# Designing a minibinder for a Nostoc calcium-binding protein

The target is a calcium-binding protein from Nostoc, and the sequence used here may be a single domain of it.

Target sequence: MANITGTSLNDVLNATVGNDVINGLNGNDRLTGNAGVNTLNGGPGDDNLDGRDGNDILIGGLGRDTLAGGAGSDIFRYNSALEGGDIINDLNASQGDKIQVSASGFGGGLVVGQLQRSQLTLGSAFTKPNQRFRVDTSSSIVFFDKDGSGSQFGSVEIARINGVNGPQIIEVIA

Starting minibinder, 67 residues: DEEIEVESEDEVDEEEAKKLVREYLKTGDLKNVYVMSVLDEDGKPALMRHVTDKKTGKSYNAFVKKK

A model of the two together, with the target as the first chain:
Amino acid sequence: MANITGTSLNDVLNATVGNDVINGLNGNDRLTGNAGVNTLNGGPGDDNLDGRDGNDILIGGLGRDTLAGGAGSDIFRYNSALEGGDIINDLNASQGDKIQVSASGFGGGLVVGQLQRSQLTLGSAFTKPNQRFRVDTSSSIVFFDKDGSGSQFGSVEIARINGVNGPQIIEVIA
Amino acid sequence: DEEIEVESEDEVDEEEAKKLVREYLKTGDLKNVYVMSVLDEDGKPALMRHVTDKKTGKSYNAFVKKK
């Protein structure tokens, strides 16, 4: 396991052999994993993360990031709604890929575990105040809203998901 | 048999909506259906499917559980 850390500039960072952790920090970075279990953290900036093979954790961070998990069971992790605006190019649920969101970071009364039926809707609008996530099925964009159909908060774009294969999972973590 | 529940933005005939969902399940045409995995009220896995009736343009969120 190596820890690879970039600079405040636009970096190109590649995993070594093993289960590496890569931190891009500021800047528009390109992070590439290996066949091991990698954790890629883009940081602030518009980053490009490619996990390659292995069961990887991809954290885009702030900015508009482009994420590819590659082969294996990959996790696309969002520590707050502010980390949204991303593109996920290859979410493959049949390989165990999932989106993770932080309950404390997102707020809205999310419950740790797989997303509950009452907190998700599919379609063009939030229709109930207890909904928190919406997938727009025409665009495959995932939205978050702290009060769903309520008027106190606006919707936030989390990610556009390309390359859908199998039933998608949003998992809530602490 | 599978248990099917439906939700919609509009008032709908629940039995007609369930019939449409069963028809989609029989044909296996998942290209017109978006699918998410969620937990139901009992904490068990369920699939939420977004289905559009081509005749009316109305859409439903259907929940399919194994009995």

The site includes two stretches of target strand, L120 to L122 and Q168 to I170, along with nearby loops and the helical residue R117. All structures here, and every gain, loss or tie, come from computation rather than measurement. Each variant is built on, and compared with, the best design so far, called the reference.

## The central strands and their surroundings

Q: Binder L47, on the third strand, rests against target P167. What does L47M do?

A: The variant ranks about level with the reference and is not kept. Methionine covers P167 too, and binder V38 gains a backbone hydrogen bond to target Q114. Either nonpolar side chain seems to suit the proline ring.

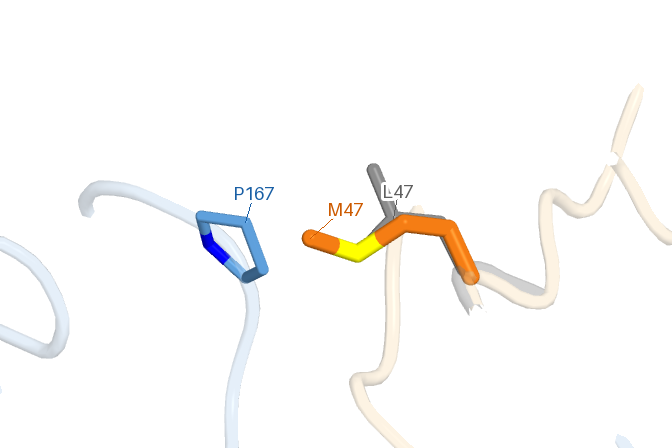
Binder mutation L47M beside target P167, with the old side chain in gray, the new one in orange and the target in blue. Dashes in these pictures mark polar contacts in a single prediction; some don't hold up in repeat predictions, and the text doesn't count them.

Q: Binder E7 and E41 form salt bridges with target R117, V35 touches P167 and pairs with the Q168 backbone, and V38 lies against R117 and L120. How do E7V, V35L, V38T and E41N fare together?

A: Predicted affinity is far lower, and no reliable bound arrangement emerges. Removing two acids and making a greasy contact polar could both hurt, but no single mutation can be blamed.

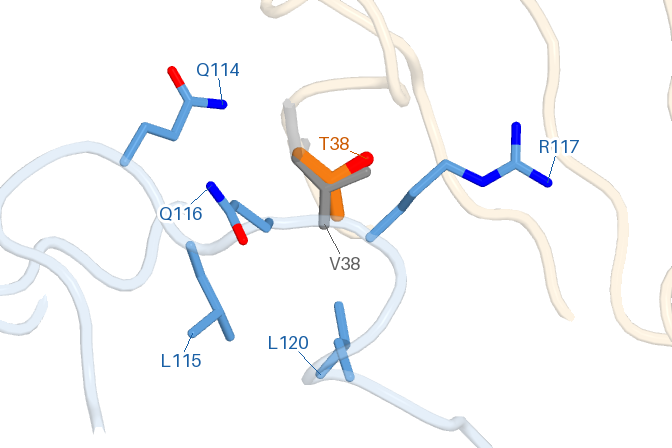
Binder V38T with target Q114, L115, Q116, R117 and L120.

Q: Binder F63 leans on target R117, while L30, P45 and T52 make no lasting target contact. What comes of combining L30I, P45L, T52I and F63I?

A: The ranking hardly moves, and the reference stays. I63 still meets R117, L45 reaches target Q114, and binder H50 loses its hydrogen bond to target T137. In this combination, an aromatic ring at 63 appears dispensable.

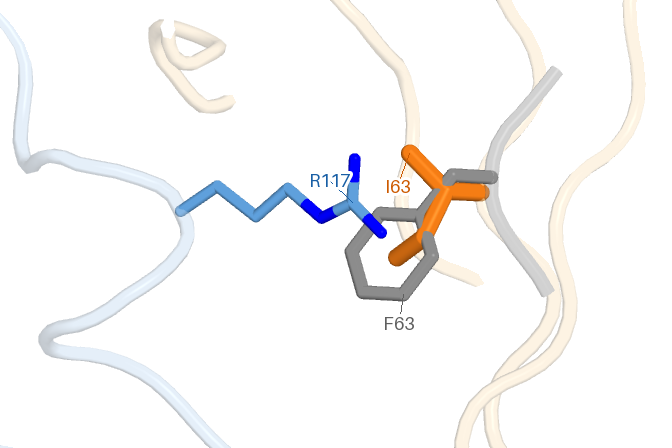
Binder F63I next to target R117.

Q: Binder Y34 touches target V135, T137, S140 and Q168. S37 hydrogen-bonds to Q114 and Q168 and touches I169, P45 has no steady partner, and H50 contacts L122 and hydrogen-bonds to T137. What about Y34P, S37A, P45E and H50Y together?

A: This variant is expected to be a stronger binder and becomes the reference. P34 touches only V135, A37 retains the backbone bonds, E45 hydrogen-bonds to Q114, and Y50 spreads across L122, G123 and T137. Binder D40 replaces E41 in bridging to R117, and binder K65 no longer holds its positive charge near that arginine. Broader coverage by tyrosine and better charge matching may both help, though the four mutations share the credit.

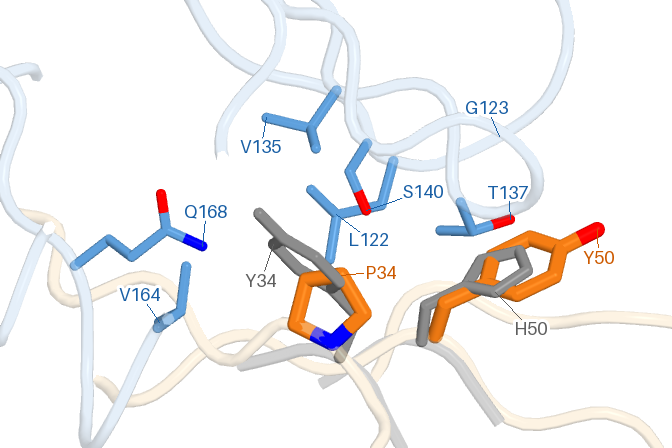
Binder Y34P and H50Y among target residues including L122, G123, V135, T137 and Q168.

## Around the target's R117

Q: Binder E7, on the first strand, now forms salt bridges with target R117 and K128. What happens with E7F?

A: The variant ranks far lower. Phenylalanine lies against R117 but cannot pair with either positive charge, and binder D40 loses its bridge as well. Nonpolar contact seems a poor substitute for an acid here.

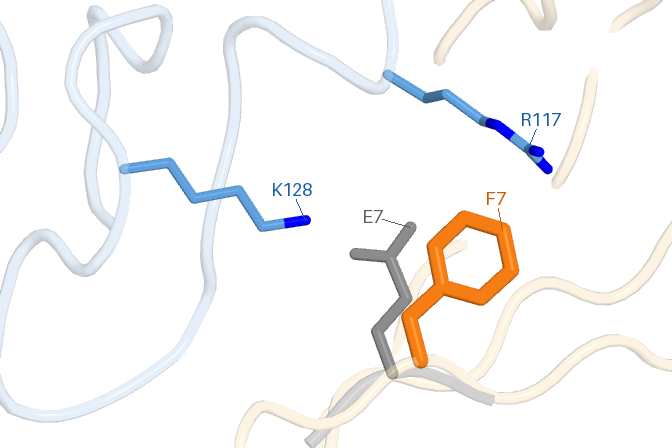
Binder E7F with target R117 and K128.

Q: Binder D40, on the second strand, also pairs with target R117. What is the effect of D40G?

A: Predicted affinity falls sharply. Glycine scarcely reaches R117, and a new contact between binder A37 and target I169 does not compensate. The missing charge is a likely cause, and glycine may also loosen the strand.

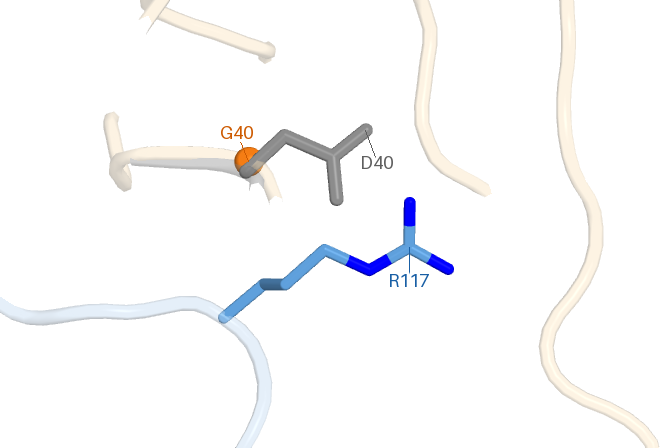
Binder D40G beside target R117.

Q: Binder E5, on the first strand, is another salt-bridge partner of target R117. How does E5D compare?

A: Predicted affinity is essentially unchanged, so E5 stays. The shorter aspartate still forms the bridge and nestles against R117, suggesting that either acid has enough reach.

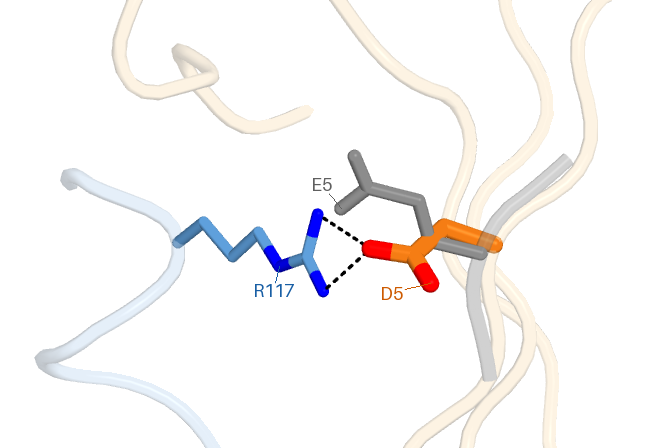
Binder E5D beside target R117.

## A binder loop and the strands facing the target

Q: Binder V12 sits in a loop with no regular target contact. What does V12I do?

A: It ranks higher and becomes the reference. I12 makes no steady contact either, but nearby binder E9 gains a hydrogen bond to target T127. The extra carbon might settle the loop, although the contacts do not establish that.

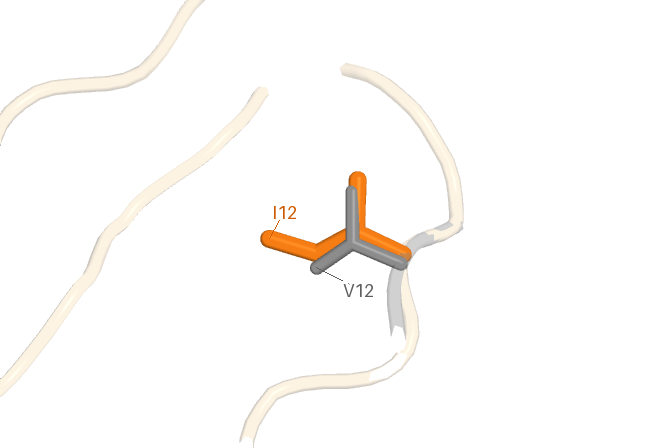
Binder V12I, with no target residue near enough to be drawn.

Q: Binder M48, on the third strand, lies across target L120, T121 and L122. How does M48L fare?

A: A weaker binder is expected. Leucine touches R117, L120 and L122 but misses T121. Binder M36 loses L122 and D40 loses its salt bridge, while A37 gains I169. A branched side chain may fit this patch less easily than flexible methionine.

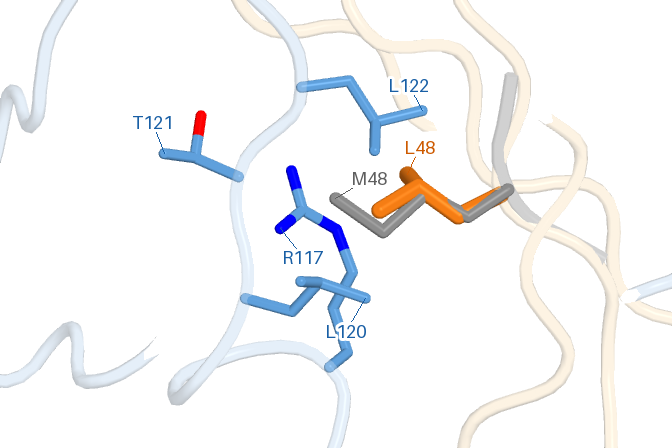
Binder M48L with target R117, L120, T121 and L122.

Q: Binder E9 and E45 hydrogen-bond to target T127 and Q114 respectively, L47 covers P167, and Y50 spans L122, G123 and T137. What follows from E9Q, E45L, L47P and Y50R together?

A: The variant ranks far lower, with no dependable placement on the target. Proline could disrupt the third strand, and arginine brings charge to a partly greasy surface, but their effects cannot be separated from those of the other two mutations.

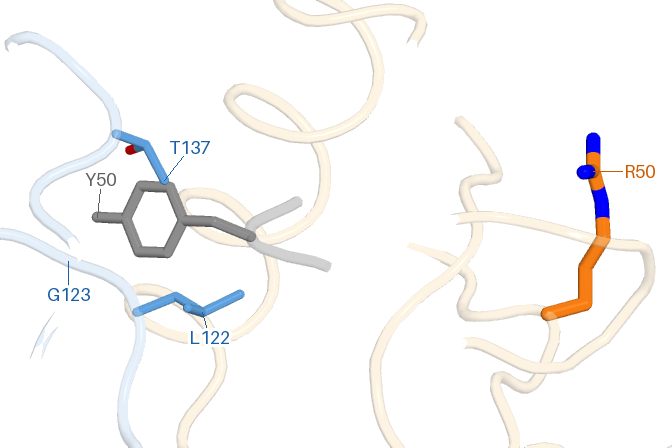
Binder Y50R overlaid on the reference pose, with target L122, G123 and T137.

## The polar rim

Q: Binder E7 still links target R117 and K128 through salt bridges. What does E7M bring?

A: Predicted affinity is much lower. Methionine only grazes R117, and binder E5 loses its bridge. Binder E9 leaves T127 to pair with K128, and P34 picks up V135. As with phenylalanine, removing this charge seems to unsettle neighboring contacts too.

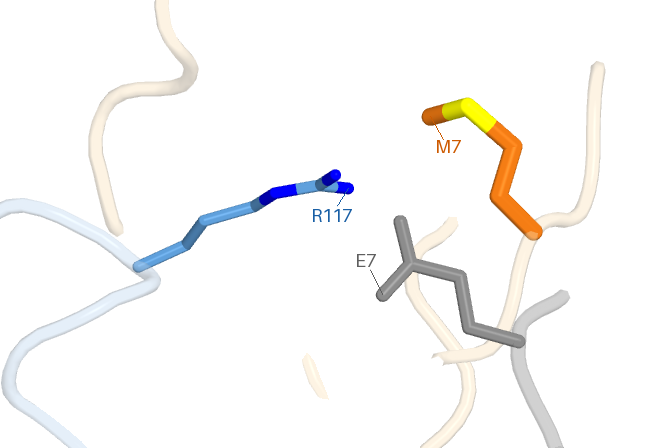
Binder E7M near target R117, with the old binder overlaid on the new pose.

Q: Binder E45, on the third strand, hydrogen-bonds to target Q114. What results from E45G?

A: A much weaker binder is predicted. Glycine makes no steady contact, the binder shifts on the target, and both the E9 hydrogen bond and the D40 salt bridge disappear. Earlier designs dock with proline or leucine here, so glycine's flexibility may add to the cost of losing the Q114 bond.

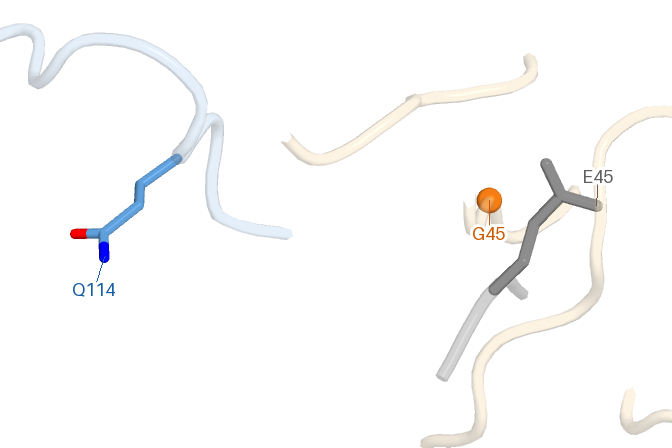
Binder E45G beside target Q114.

## Backbone pairing and nonpolar contacts

Q: Binder L39, on the second strand, makes backbone hydrogen bonds with target L115 and R117. How does L39E fare?

A: It ranks far lower, and its position on the target becomes uncertain. Glutamate has the same backbone groups, so those bonds alone do not explain the result. Leucine may help hold the strand in place in a setting that suits a charge poorly.

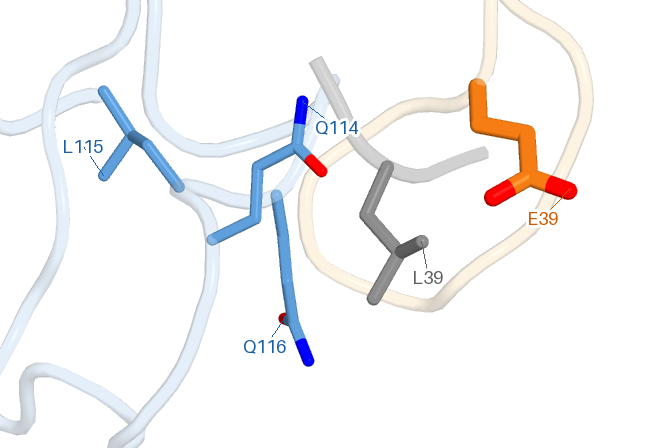
Binder L39E overlaid on the reference pose, with target Q114, L115 and Q116.

Q: With binder M48 spanning target L120, T121 and L122, what does M48I do?

A: Predicted affinity is lower. Isoleucine reaches only L122, and binder M36 again loses its contact with that residue. Both branched replacements miss T121, which suggests that methionine's length and shape matter.

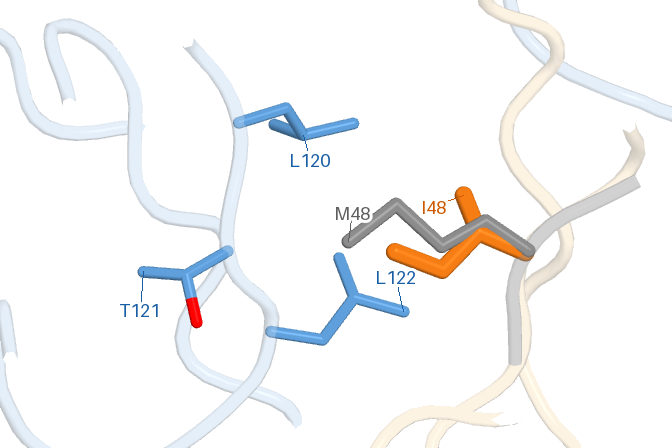
Binder M48I with target L120, T121 and L122.

Q: Binder L47 still sits against target P167. What is the outcome of L47E?

A: The variant is expected to bind far more weakly, and no trustworthy pose is found. Since methionine is tolerated, the likely problem is placing a charge against the nonpolar proline ring.

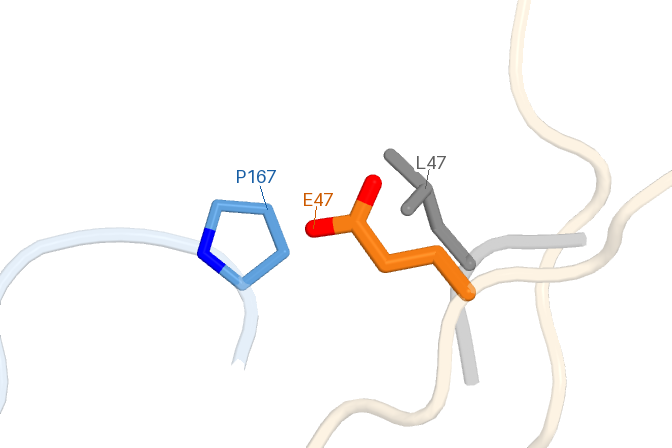
Binder L47E overlaid on the reference pose, with target P167.

## What this target wants

The best design carries V12I, Y34P, S37A, P45E and H50Y. It ranks far higher than the start, and its interface is predicted with confidence.

Final sequence: DEEIEVESEDEIDEEEAKKLVREYLKTGDLKNVPVMAVLDEDGKEALMRYVTDKKTGKSYNAFVKKK

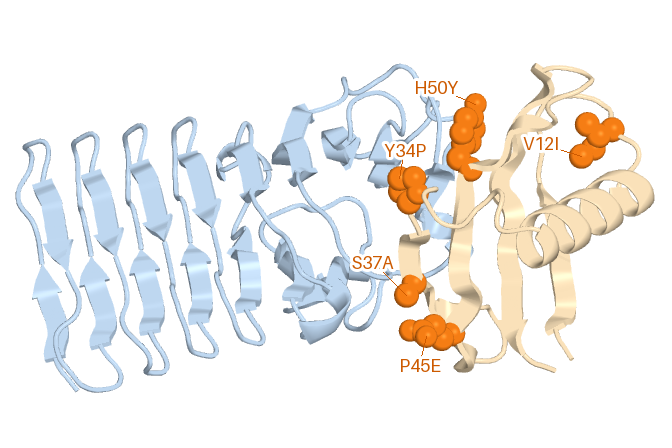
The final complex, with the target in pale blue, the binder in pale orange and side chains that differ from the start as orange spheres.

The predictions favor a binder strand, V35 to L39, that pairs with the target backbone at Q168, L115 and R117. Around it they favor nonpolar side chains: binder M36 and V38 near target L120, methionine at 48 across L120 to L122, leucine at 39, and leucine or methionine at 47 against P167. Binder Y50 and N61 also meet target L122, though neither is tested alone.

At the rim, the models prefer acids at binder positions 7 and 40 facing target R117, and accept either acid at 5. Glutamate at 45 supplies a hydrogen bond to target Q114, and isoleucine at 12 seems to help indirectly. They disfavor nonpolar replacements at 7, glycine at 40 or 45, branched side chains at 48, and negative charge at 39 or 47.